A binder at this site must cover small hydrophobic side chains and exposed strand backbone while accommodating the charged residues around them. The target was a bacterial FeoA-like domain-containing protein, from a family associated with ferrous iron transport, and the binder was a nanobody. All structures and changes in binding described here were computed, not measured. Both chains are numbered sequentially, without antibody numbering.

Target sequence: MNRAAIAAISLDQLPNHQWATVLEVSRPEEAEVRDLVLRLTEIGFVPGEMVRIVATGVPNREPLAVRLGHTTFALRRHEAALVRVLPGATHHG

Starting nanobody: QVQLVESGGGVVQPGRSLRLSCAASGSISSLDDMGWYRQAPGKQRELVASIEIGDSTTNYADSVKGRFTISRDNSKNTMYLQMNSLKPEDTAVYYCYAFRFPSSSGSITKPYEYWGQGTQVTVSS

Computed backbone of the complex, before any changes:
Amino acid sequence: MNRAAIAAISLDQLPNHQWATVLEVSRPEEAEVRDLVLRLTEIGFVPGEMVRIVATGVPNREPLAVRLGHTTFALRRHEAALVRVLPGATHHG
Amino acid sequence: QVQLVESGGGVVQPGRSLRLSCAASGSISSLDDMGWYRQAPGKQRELVASIEIGDSTTNYADSVKGRFTISRDNSKNTMYLQMNSLKPEDTAVYYCYAFRFPSSSGSITKPYEYWGQGTQVTVSS
Repeated sequence: MNRAAIAAISLDQLPNHQWATVLEVSRPEEAEVRDLVLRLTEIGFVPGEMVRIVATGVPNREPLAVRLGHTTFALRRHEAALVRVLPGATHHG
Repeated sequence: QVQLVESGGGVVQPGRSLRLSCAASGSISSLDDMGWYRQAPGKQRELVASIEIGDSTTNYADSVKGRFTISRDNSKNTMYLQMNSLKPEDTAVYYCYAFRFPSSSGSITKPYEYWGQGTQVTVSS
């Protein structure tokens, strides 16, 4: 087992059905992306929340069905890419 | 609106097999994902197995890999869970689950989720 290989990734890169913990939502300066960042934060993508991808669309693995707490949201890949996560169960889920 | 009805649960001895069925009222080819969750007394509902409808990709919980097989028969509008080498820890209510992305491409949307009422599986000597 190699604990040193666990690194933060963007949510769109998380394998299906693997739990992860939200670290942050990235904040680019563009105004269109700022509204999206606010929405992601408002629905619960905040540090410490547990997430898991439960399904994905074809052919491009888009959209992603993301379980956030007890609610599932469908995100496009560019939306999920704004969420940084730490793979694995770092807290008892 | 899709309705899901599970069947095939029962009481069996350890080491035996069961096959669960999930019949859908609508075409399963219109769904994006189907699968099985289970809930043992006092525990949270957990994913057991799923199948992505578009490309038939399957996923299994580590605790059931090599013992359980998810499959589907589109002509019968039915999904199956073959459960071999059953163990007492497999005792739970098993729920059929299905998922569909909304047809519109809005930003950050809620998908349609469908749940069956559950079927009891009890593995005991």

In the starting model, CDR3 ran along the target's T72–A74 strand, placing binder F101 near target A65 and binder I108 against the helix bearing L36 and L40. CDR2 faced target H17, T56 and V58. The starting design served as the initial running best, and every round mutated the running best and was compared with it.

## Round 1

The binder mutations D55W/E113L lowered predicted affinity. D55 in CDR2 had rested against target V58, while E113 in CDR3 had formed a salt bridge with target R67 and a hydrogen bond with T72. Leucine can make neither bond, a plausible cost, but the variant could not be placed reliably and the bulky tryptophan may also have contributed.

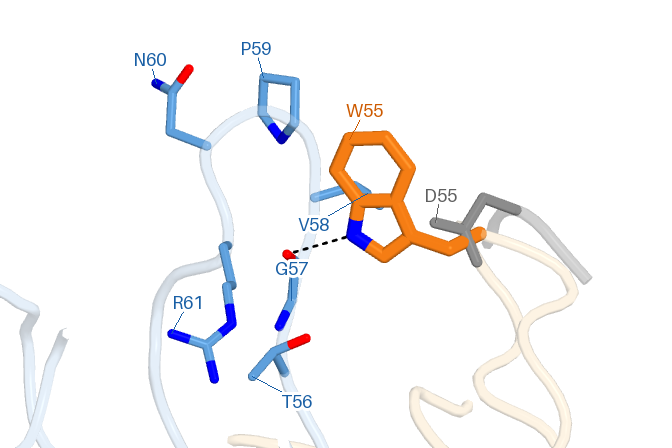
D55W near target T56, V58 and P59, with the old side chain gray, the new one orange and target residues blue. Only one of the repeated predictions is pictured each time, with dashes for its possible hydrogen bonds; the text follows the consensus of the predictions, so the two can differ.

## Round 2

With F99D/F101I/K110I, all in CDR3, predicted affinity was lower. Binder F99 had covered target A55 and A65, F101 had spread from T56 and G57 to P63–A65 and A74, and K110 had lain against F73. The new binding geometry was uncertain, but a charge and a smaller side chain probably suited this largely nonpolar patch less than two aromatic rings.

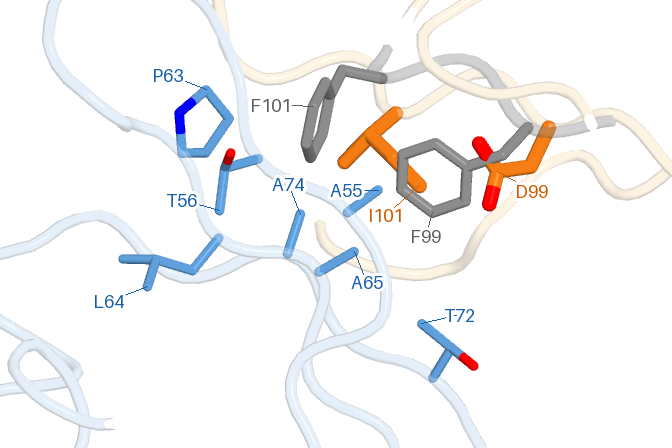
F101I and F99D, laid onto the earlier design's pose, near target A55, P63, A65 and A74.

## Round 3

Predicted affinity fell with D33I/S105Y. Binder D33 in CDR1 had touched target A55, and S105 in CDR3 had hydrogen-bonded to target R76. Tyrosine may have been too large to preserve that arrangement, although no trustworthy complex emerged to show which mutation mattered.

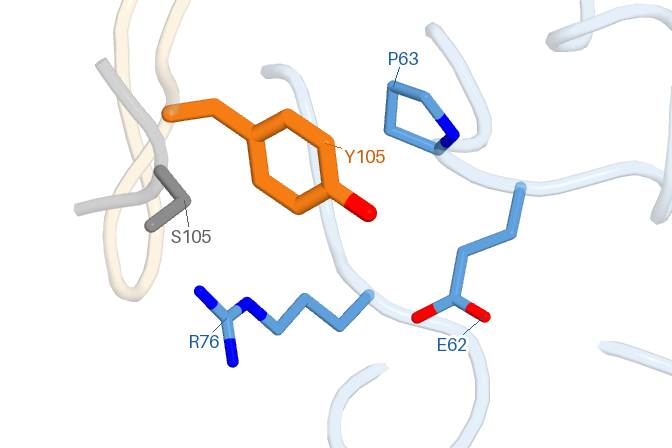
S105Y beside target E62, P63 and R76.

## Round 4

P111A alone gave lower predicted affinity. This CDR3 proline had sat against target T72 and F73. Alanine offers less surface and more backbone freedom, but without a dependable model of the complex the cause remained unclear.

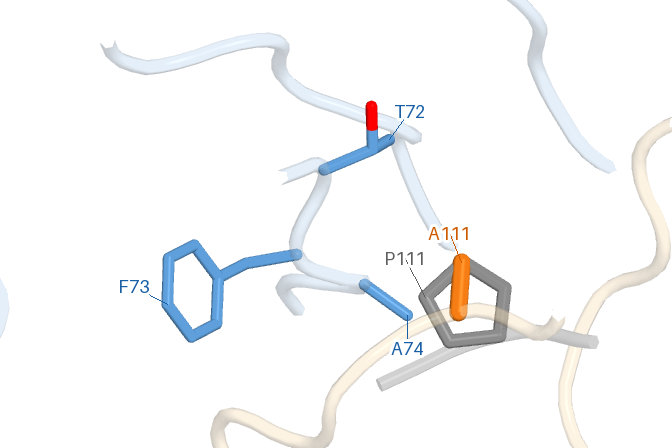
P111A beside target T72, F73 and A74.

## Round 5

The CDR2 pair S50V/E52R raised predicted affinity and became the running best. Binder V50 replaced a hydrogen bond to target H17 with nonpolar contact, which suits the face of a histidine ring. Binder R52 kept the glutamate's hydrogen bond to target T56 but not the one to N16. Elsewhere, binder F101 gained contact with target A55 as D33 lost it, and I108 lost a backbone hydrogen bond to target R39. The two mutations' contributions could not be separated.

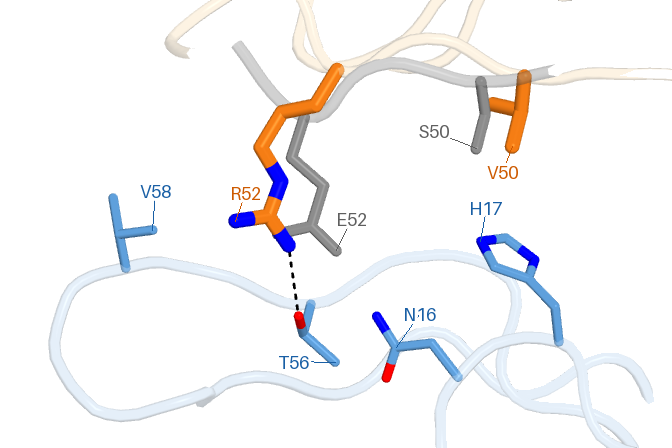
E52R and S50V near target N16, H17, T56 and V58.

## Round 6

R52K/F101L left predicted affinity much lower. Lysine kept the charge of binder R52 but lacked the guanidinium group of the residue that had bonded to target T56. Leucine removed the ring lying across target A55, P63 and A65. Either loss could have mattered, and the variant's orientation was unresolved.

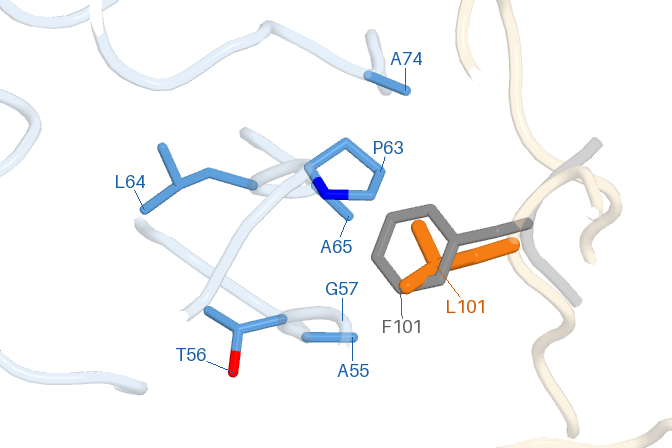
F101L among target A55, T56, P63, A65 and A74.

## Round 7

For F101Y/S105N/S107N, predicted affinity dropped sharply, and no credible binding mode was found. Binder S107 had hydrogen-bonded to target E79, whereas S105 now only grazed R76. Asparagine may have disturbed the serine's short bond to E79, or tyrosine may have pushed a hydroxyl into the snug patch occupied by F101.

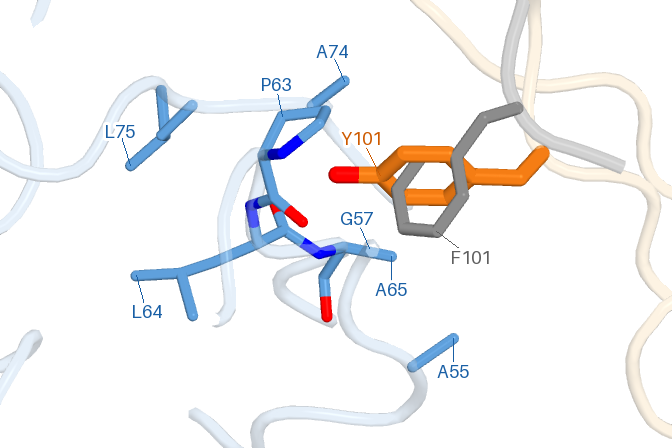
F101Y near target A55, P63, A65 and L75.

## Round 8

Much lower predicted affinity followed F101L/S105R/K110F. Besides removing the ring at binder position 101, these mutations put a positive charge near target R76 and replaced the flexible lysine against target F73 with a rigid aromatic. Poorer coverage, repulsion and crowding were all possible, but the model was too uncertain to distinguish them.

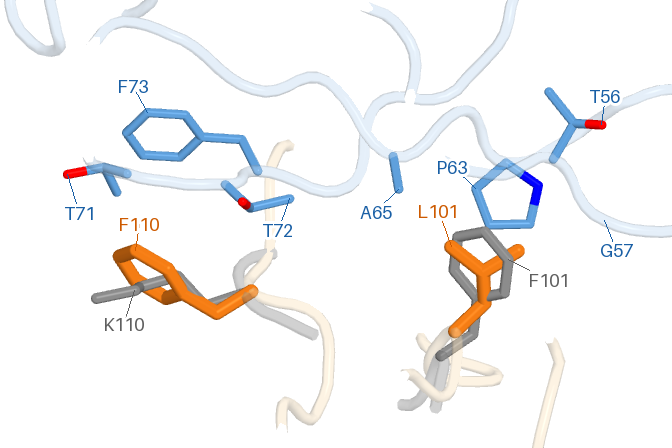
F101L and K110F near target P63, A65, T71 and F73.

## Round 9

P111A, now made with V50 and R52 present, gave higher predicted affinity and was carried forward. Binder A111 gave up contact with target F73 but stayed against T72 and formed a backbone-to-backbone hydrogen bond with it. Unlike proline, alanine has an amide hydrogen to offer a strand edge. Binder K110 also reached target T71, and binder R52 shifted its bond to the backbone of T56.

Since the same mutation had lowered predicted affinity in round 4, its benefit apparently depended on the rest of the binder, perhaps on CDR2 holding the complex in register.

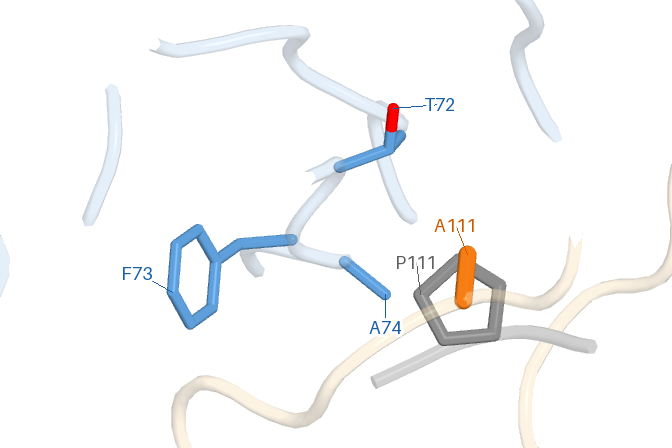
P111A alongside target T72, F73 and A74.

## Round 10

Predicted affinity rose with D32N/F99V/T109Y, which became the running best. In CDR1, binder D32 had made no lasting contact, whereas N32 hydrogen-bonded to the backbone of target T56; its amide can donate as well as accept. V99 retained target A55 but relinquished V54 and A65. Y109 kept the threonine's backbone bond to target A74. Binder R52 added a further bond to T56 and, with D55, contacted target V58. A firmer hold on T56–V58 may have explained the gain, though no mutation was isolated.

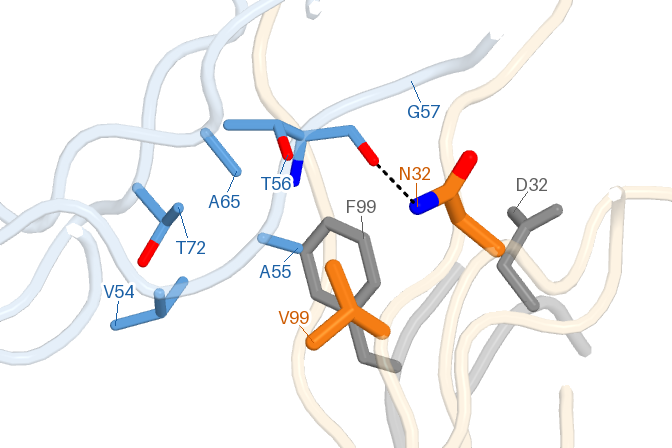
F99V and D32N near target V54, A55, T56 and A65.

## Round 11

R52S/D55T/Y97I made predicted affinity far lower. Binder R52 had supplied hydrogen bonds to target T56 and contact with V58, and the short serine kept none of these. T55 only brushed V58, and I97 lost the tyrosine's faint contacts with target V54 and R67. Binder N32 also lost its bond to T56, suggesting that the hold on this whole segment had loosened.

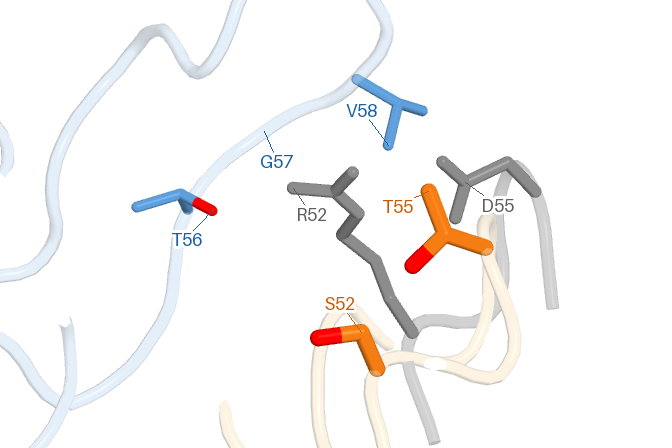
R52S and D55T facing target T56, G57 and V58.

## Round 12

The combination G54R/F101S/I108V reduced predicted affinity greatly and could not be positioned with confidence. Binder G54 in CDR2 had skimmed target V58, F101 had covered the A55/P63/A65 patch, and I108 had nestled among target L36, R39, L40 and F73. Shrinking both hydrophobic side chains probably left these surfaces underfilled, while arginine removed glycine's backbone freedom.

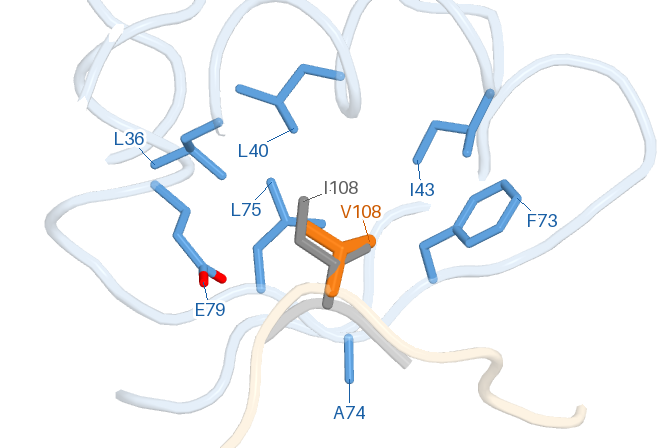
I108V among target L36, L40, I43, F73 and L75.

## Round 13

With D33T/N59T/S105G, predicted affinity was higher, and the variant became the running best. Binder T33 touched target A55 more lightly than D33 had, T59 in CDR2 gained a marginal contact with target H17, and G105 remained at the fringe of R76. Binder F101 and I108 lost contact with target A74 and F73, respectively. The contacts did not explain the gain; removing a charge beside nonpolar A55 was one possibility.

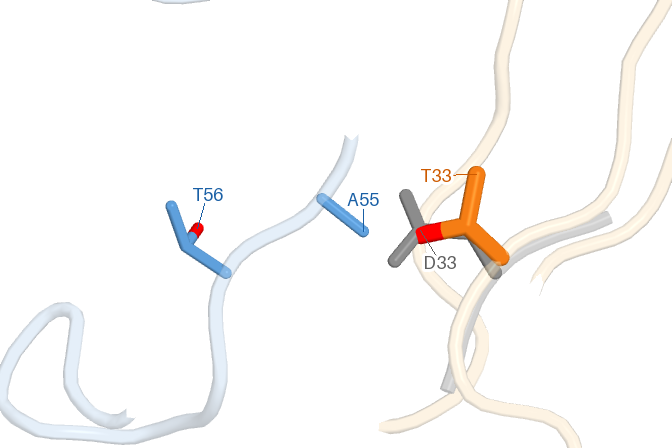
D33T near target A55 and T56.

## Round 14

R100Q left predicted affinity essentially unchanged and was not kept. Neither side chain at this CDR3 position made sustained contact with the target, so its charge seemingly mattered little. New contacts from binder V99 to target V54 and from the I108 backbone to target R39 brought no evident benefit.

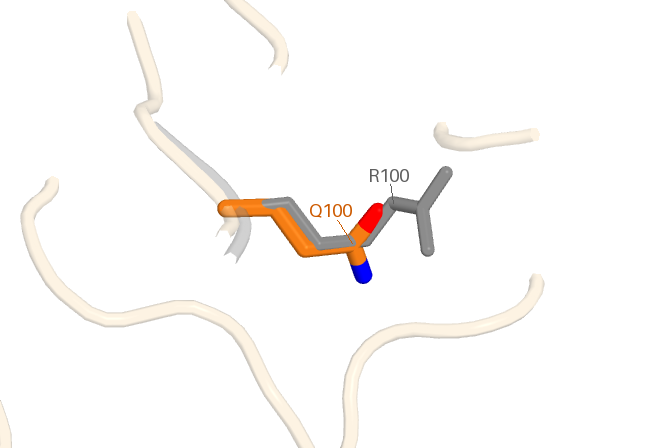
R100Q, with no target residue close enough to be drawn.

## Round 15

Predicted affinity was far lower for Y97I/A111Y. Binder Y97, at the base of CDR3, had only just reached target V54, while A111 had paired its backbone with target T72. A tyrosine at 111 might have crowded that pairing, but the geometry was unreliable. Y97I had also featured in the decline of round 11, so loss of support for CDR3 was another candidate.

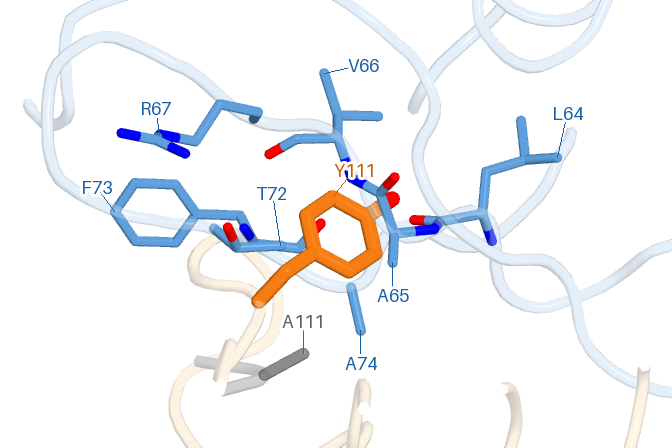
A111Y, laid onto the earlier design's pose, near target A65, R67, T72 and F73.

## Round 16

S104D made no appreciable difference to predicted affinity, and the running best stood. Neither serine nor aspartate at this CDR3 position engaged the target steadily, consistent with an exposed site. Binder V99 and E113 gained contact with target V54, and I108 with E79, to no clear effect.

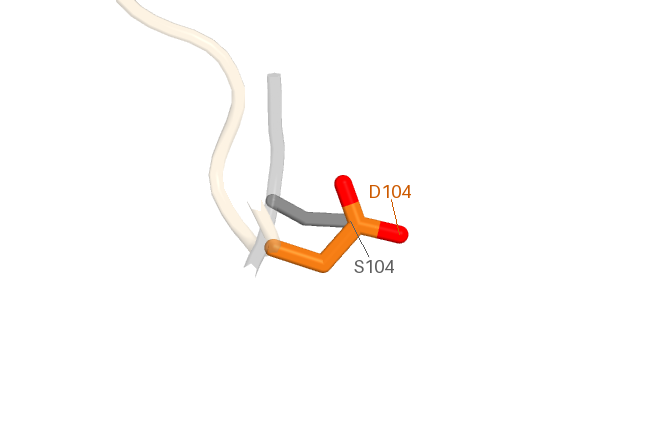
S104D, with no target residue close enough to be drawn.

## The final design

The best design came from round 13 and carried D32N/D33T/S50V/E52R/N59T/F99V/S105G/T109Y/P111A. Its predicted affinity was far higher than that of the starting nanobody, and its interface was modelled with confidence.

Final nanobody: QVQLVESGGGVVQPGRSLRLSCAASGSISSLNTMGWYRQAPGKQRELVAVIRIGDSTTTYADSVKGRFTISRDNSKNTMYLQMNSLKPEDTAVYYCYAVRFPSSGGSIYKAYEYWGQGTQVTVSS

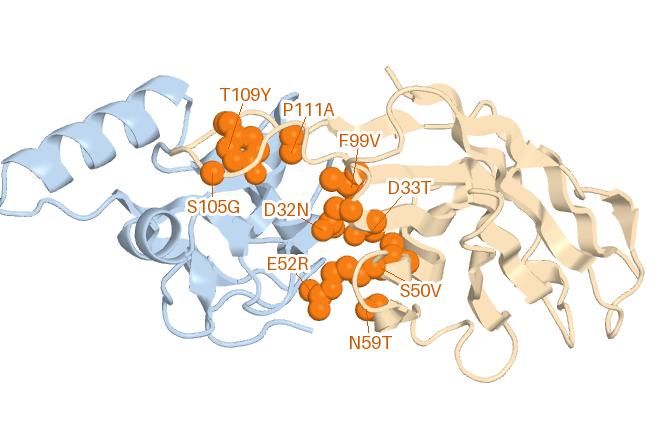
The final complex, with the target pale blue, the binder pale orange and side chains that differ from the start as orange spheres.

## What the predictions favor

The predictions favored a CDR3 paired with the target's strand, through the backbones of binder Y109 and A111 to target A74 and T72, with alanine preferred at 111 only in the later background. Hydrophobic side chains flanked this pairing: binder F101 over target A55, P63 and A65, and I108 against L36, L40 and L75. Every variant replacing F101 had lower predicted affinity, although all carried other mutations.

Around this core, the models favored a long hydrogen-bond donor, binder R52, and an amide, N32, at target T56. Nonpolar binder V50 and framework L47 met target H17, and framework Y37 hydrogen-bonded to the target's own R52. Binder S107 bonded to target R39 and E79, and acidic E113 paired with target R67.

On this evidence, mostly from combined mutations, a design should avoid shortening binder positions 52, 101 or 108, adding bulk at 105 or 111, replacing Y97 with isoleucine, or removing the charge at 113. Positions 100 and 104 tolerated the polar substitutions tried without a predicted gain.